# Fitting a nanobody to a DUF6194 protein

One tyrosine, on a loop of a DUF6194 domain-containing protein from Bacteroidota, meets all three binding loops (CDRs) of our starting nanobody. Around it, this target presents a largely hydrophobic surface bordered by charged residues, most of them acidic.

Target sequence: MKIEEIKNYLLQNFDNLQLAEAENDLFFMHKKNDKLPFATLITKDNEYDAVSNLNREGFFRLNFPVDKDTFESLFKELPTGKKLEAFMHIGIDFTKEDTLMPHPTYGSMNWVCIVNPSRKTFETLIVKHLKQSYQKIN

Starting nanobody: QGQLVESGGGLVQPGGSLRLSCADAGDTFRYSAMAWYRQAPGKERELVARIWFRNYITYADFVKGRFTISRDNAKSTLYLQMNSLKPEDTAMYYCARGDGFSLDFAYWGQGTRVTVSA

Structure prediction before any mutation:
Amino acid sequence: MKIEEIKNYLLQNFDNLQLAEAENDLFFMHKKNDKLPFATLITKDNEYDAVSNLNREGFFRLNFPVDKDTFESLFKELPTGKKLEAFMHIGIDFTKEDTLMPHPTYGSMNWVCIVNPSRKTFETLIVKHLKQSYQKIN
Amino acid sequence: QGQLVESGGGLVQPGGSLRLSCADAGDTFRYSAMAWYRQAPGKERELVARIWFRNYITYADFVKGRFTISRDNAKSTLYLQMNSLKPEDTAMYYCARGDGFSLDFAYWGQGTRVTVSA
């Protein structure tokens, strides 16, 4: 899928979101609760987030939180309770496309990520988790 | 868990400038949301500025155009450049760090005092 398709899906299907932009990154903020974003679309590497090699044309990473039980179910064979960066150093290939992974930095806060999801993966897997996370906030 | 230590406060005349610093002894600085808060005597603690991961920055309305938040990840240090200071900016200024990128700030410094008077 192209990044604009995901951007439009999020804004059209979740009515309490507002879009913020910083350095070409997109932040989907909850209108009444700005403590955490609902989701982010990241389009480039920076000083402290370069593991996905996003500085390639057309590449982006969708990042969003899930609840603890969902995170543990998705990643049963991975360490739990780790500090920040714990998922960076356990052998996950964060450049892999169309694959739901722990967030490299914020996986310890139950954040997940996917690089350039296919339409099938987005519609059959990602949308379910986005809707569950949205209901929990609202 | 690292300790946050503010510095750079002091006495300054109206229209003057100060640069506040916050050193973070923890090892997660570059991944953490950071903020400056202030508390004047008899008032509630209030947000001044915050910087989130990937340089998403928000300022309180009273600060727009006068203060600049920044961070130096190599030094694990948060800054607040304060220009055009007014007497109403007189307060204790606190550095805050989130638990990861959360803007629900869990870790606080002891503060540095800023006094703006003629």

All structures and binding effects here come from computation, not experiment. Residues are numbered sequentially along each chain, without an antibody scheme. Each mutant is built on, and compared with, the best design so far, called the baseline.

1. What does Leu103Ile do in CDR3? Prediction: The mutant ranks about level with the baseline, which stays. Both side chains rest against target Lys35, but isoleucine loses the backbone hydrogen bond to it. Binder Tyr31 gains a contact with target Leu84, which may compensate.

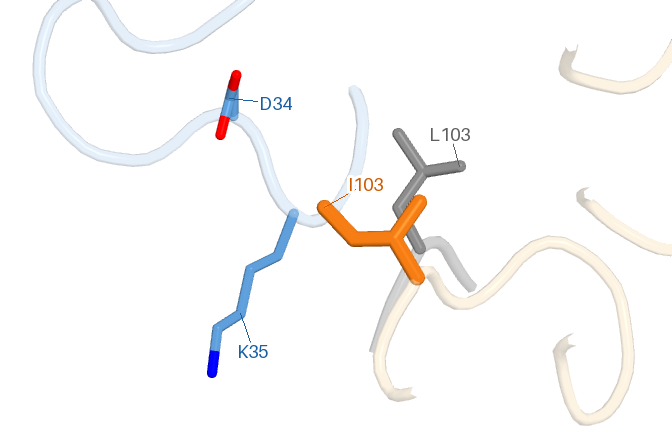
Leu103Ile beside target Asp34 and Lys35, with the old side chain gray, the new one orange and target residues blue. The close-ups each come from a single predicted structure, whose polar contacts are dashed; the description keeps to bonds found in a majority of the models.

2. How does Arg54Gln fare in CDR2? Prediction: It ranks far lower. The arginine forms salt bridges with target Asp25 and Asp49, hydrogen-bonds to the Lys44 backbone and touches Ile42 and Asn46. The mutant has no reliable pose, plausibly because neutral glutamine cannot replace those charge pairs.

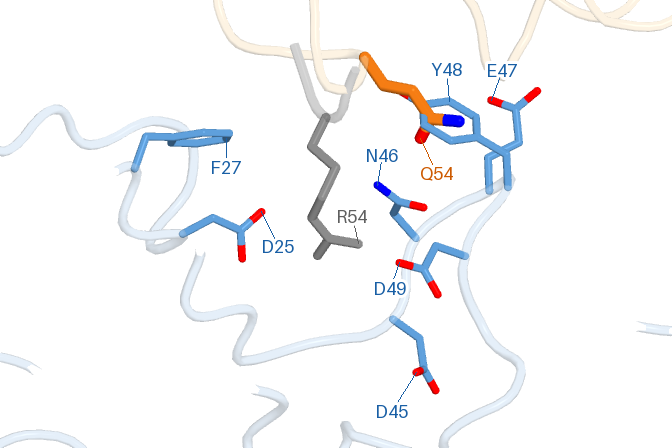
Arg54Gln, overlaid on the baseline pose, near target Asp25, Asn46 and Asp49.

3. What about Arg54Glu? Prediction: Computed binding is far weaker, and the complex cannot be placed with confidence. A negative side chain where arginine bridges two target aspartates would probably repel both.

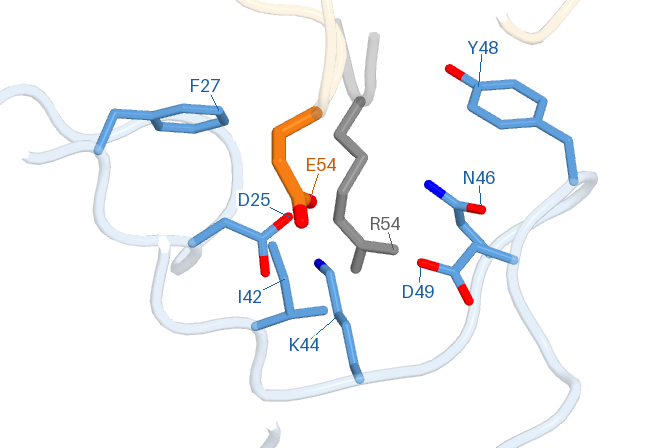
Arg54Glu, overlaid on the baseline pose, with target Asp25, Lys44 and Asp49.

4. What happens next door with Asn55Lys? Prediction: The edit is computed to be highly unfavorable. The asparagine lies against target Glu23 and hydrogen-bonds to it. Lysine might seem a natural partner for glutamate, but no dependable pose emerges. Its length could be a poor fit, though the cause is unclear.

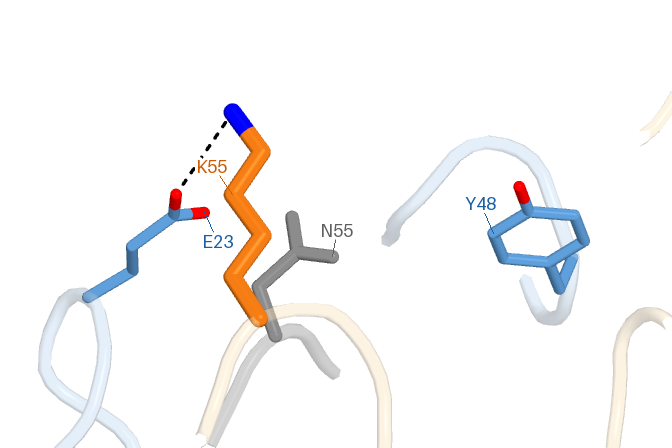
Asn55Lys with target Glu23 and Tyr48.

5. How does CDR3 respond to Phe101Pro? Prediction: The mutant ranks higher and becomes the baseline. Phenylalanine contacts target Leu36, Tyr106 and Trp111, while proline keeps only the first two. The contacts do not explain the gain, but proline restricts the backbone and may hold the loop in a suitable shape.

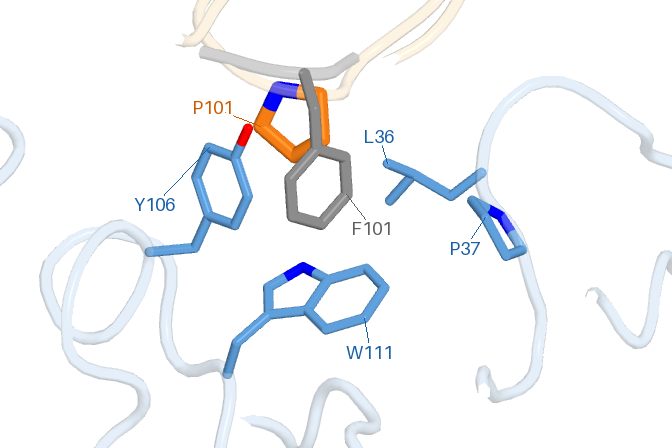
Phe101Pro among target Leu36, Pro37, Tyr106 and Trp111.

6. What follows from Trp52Lys in CDR2? Prediction: Expected affinity decreases sharply. Tryptophan leans on target Met29 and Pro37, whereas the lysine mutant finds no convincing placement. Burying a charge against these nonpolar residues is probably costly.

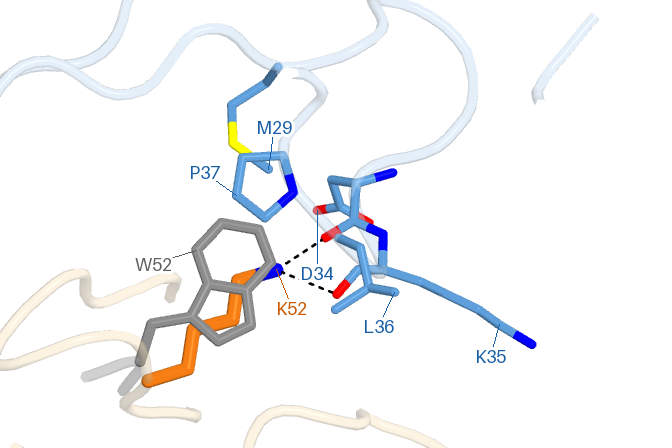
Trp52Lys near target Met29, Leu36 and Pro37.

7. What is the effect of Arg54Lys? Prediction: The edit is predicted to diminish binding greatly. Lysine pairs with target Glu47, giving up the arginine's contacts with Asp25, Asp49, Ile42 and the Lys44 backbone. Positive charge alone seems insufficient: arginine's broad, flat tip can donate hydrogen bonds to several partners in a geometry that lysine cannot copy.

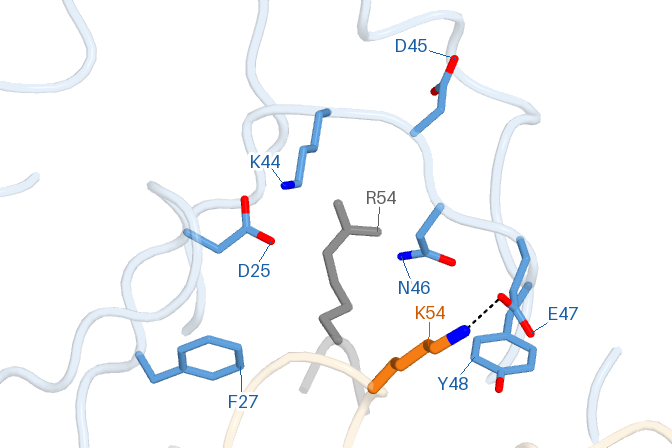
Arg54Lys with target Asp25, Lys44 and Glu47.

8. What does Ser32Asn change in CDR1? Prediction: Modelled binding is stronger, and the edit joins Pro101 in the baseline. Serine has no consistent target contact, while the longer asparagine just grazes target Leu84. Binder Pro101 also picks up target Trp111, so part of the benefit may be indirect.

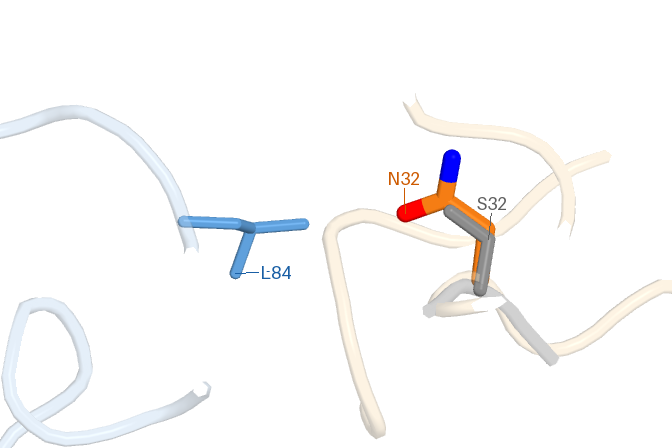
Ser32Asn beside target Leu84.

9. With Asn32 in place, how does the reversal Pro101Phe compare? Prediction: It ranks lower, so proline stays. Phenylalanine keeps target Leu36, Tyr106 and Trp111 and adds Pro37 and Met109. However, binder Asn55 loses its hydrogen bond to target Glu23, and framework Asn73 trades target Tyr48 for Glu47. The larger ring may gain local packing at the expense of the overall fit.

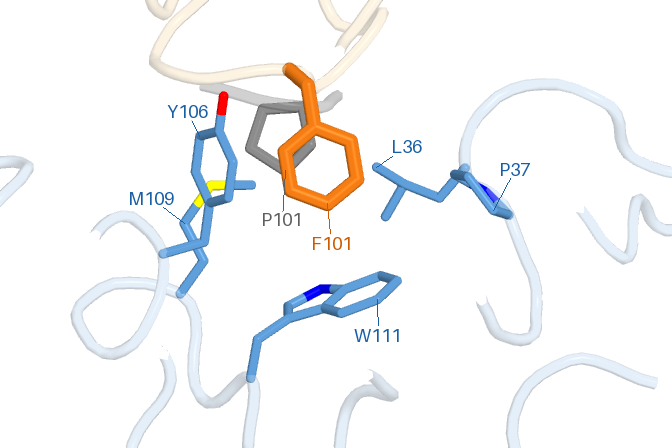
Pro101Phe among target Leu36, Pro37, Tyr106, Met109 and Trp111.

10. Where does Tyr56Arg, in CDR2, land? Prediction: Expected affinity is essentially unchanged, and the baseline keeps tyrosine. Its ring covers target Ala20, Ala22, Phe27 and Met29. Arginine retains Ala22 and Phe27 and forms salt bridges with target Glu23 and Asp25. Meanwhile, binder Arg30, Arg50 and Asn55 lose their polar links to target Glu85, Asp34 and Glu23, respectively, so gains and losses appear to cancel.

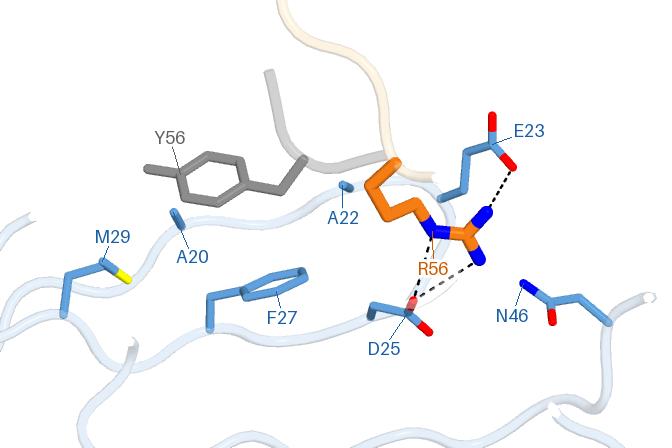
Tyr56Arg with target Ala22, Glu23, Asp25 and Phe27.

11. What comes of Phe53Leu in the same loop? Prediction: The edit is computed to be unfavorable. Phenylalanine sits among target Phe27, Pro37, Thr40 and Tyr106, but leucine reaches only the two aromatics, suggesting that it underfills the space. The salt bridge from binder Arg30 to target Glu85 also disappears, as does the contact of binder Tyr56 with target Met29.

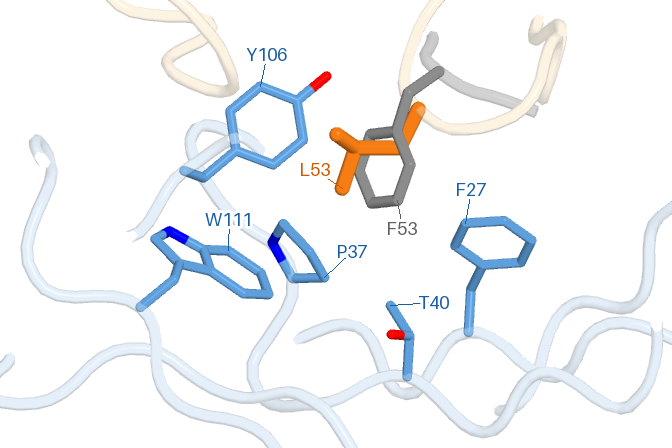
Phe53Leu among target Phe27, Pro37, Thr40 and Tyr106.

12. How does Arg30Asp play out in CDR1? Prediction: Computed affinity decreases. Arginine lies against target Tyr48 and pairs with Glu85, while aspartate makes no lasting contact. Binder Tyr31 also lets go of target Glu85, and binder Thr28 of target Leu84. A negative charge near that glutamate may loosen this stretch of the loop.

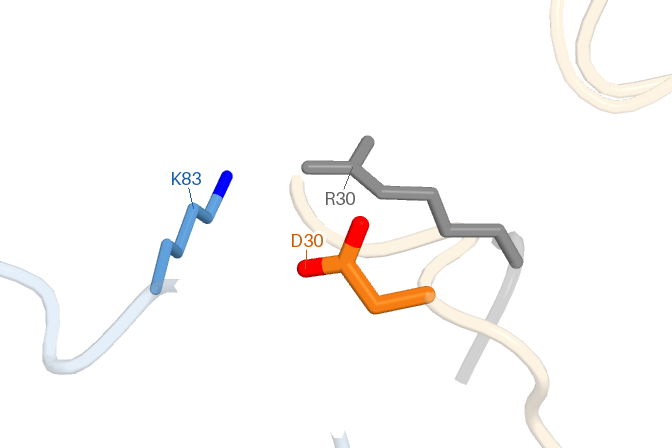
Arg30Asp near target Lys83, with the baseline binder overlaid on the mutant's pose.

13. What does Trp52Tyr do? Prediction: The mutant ranks lower. Tyrosine gives up target Met29 and Pro37 without finding a steady partner. Its neighbors rearrange too: binder Asn55 moves its hydrogen bond from target Glu23 to Tyr48, and binder Tyr56 leaves target Ala20. An aromatic ring is apparently not enough, and the polar hydroxyl may suit this patch poorly.

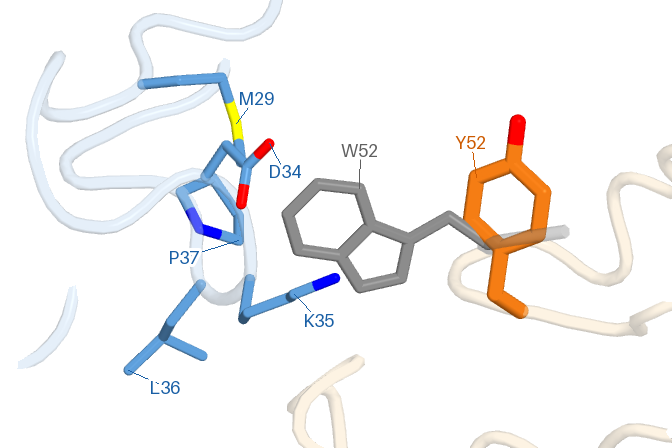
Trp52Tyr near target Met29, Leu36 and Pro37.

14. And Trp52Leu? Prediction: This edit is predicted to boost binding and enters the baseline. Leucine keeps target Pro37 and exchanges Met29 for Phe27, while binder Asn55 settles against target Glu23. Taken with the lysine and tyrosine mutants, this suggests that the position prefers a compact, wholly nonpolar side chain.

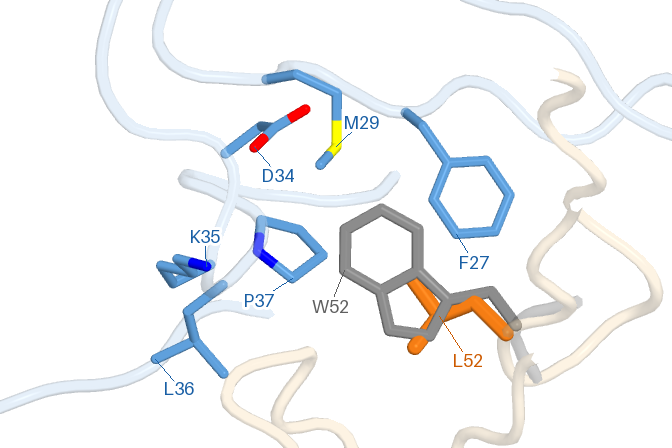
Trp52Leu with target Phe27, Met29 and Pro37.

15. How does Leu103Ala fare in CDR3? Prediction: Modelled binding is weaker, so leucine stays. Alanine still touches target Lys35 and keeps the backbone hydrogen bond. Despite a few new contacts elsewhere, binder Leu52 loses target Phe27 and Pro37, and binder Phe53 loses target Thr40. The bulk of Leu103 may therefore help seat CDR2.

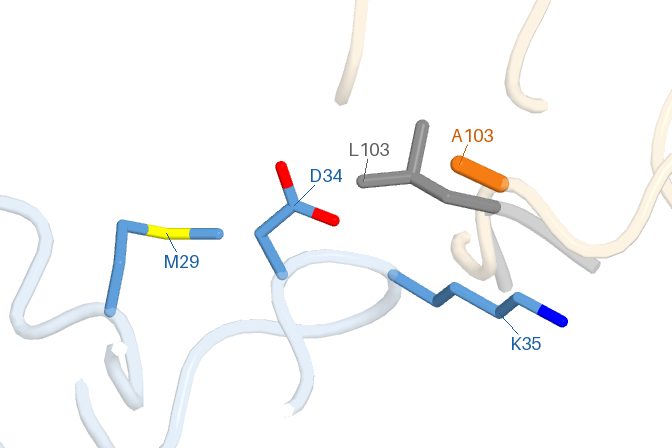
Leu103Ala beside target Met29, Asp34 and Lys35.

The best design is mutant 14, which carries Ser32Asn/Trp52Leu/Phe101Pro. It ranks far higher than the start, and its interface is predicted with confidence.

Final nanobody: QGQLVESGGGLVQPGGSLRLSCADAGDTFRYNAMAWYRQAPGKERELVARILFRNYITYADFVKGRFTISRDNAKSTLYLQMNSLKPEDTAMYYCARGDGPSLDFAYWGQGTRVTVSA

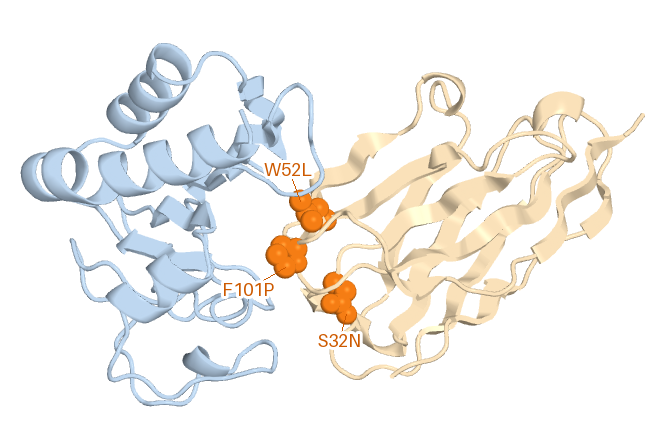
The final complex, with the target pale blue, the binder pale orange and the side chains changed by Ser32Asn/Trp52Leu/Phe101Pro as orange spheres.

What does this target want from a binder? The predictions favor an interface centered on CDR2. Binder position 54 calls for arginine to bridge target Asp25 and Asp49, and position 55 does far better with asparagine than lysine opposite target Glu23. Over target Phe27 and Pro37, the preferred binder residues are nonpolar and matched in size to their spaces: leucine at 52 and phenylalanine at 53. Position 56 accepts either tyrosine or arginine.

In CDR1, the predictions favor Arg30 against target Tyr48 and Asn32 near target Leu84, with the unedited Tyr31 hydrogen-bonding to target Glu85 and Tyr106. In CDR3, they favor Pro101 against target Leu36, Tyr106 and Trp111, and leucine or isoleucine at 103 beside target Lys35.

They argue against replacing binder Arg54, even with lysine, and against an acid at 30, lysine or tyrosine at 52, and smaller side chains at 53 or 103. Extra contacts at one position count for little in these predictions when the rest of the interface gives way.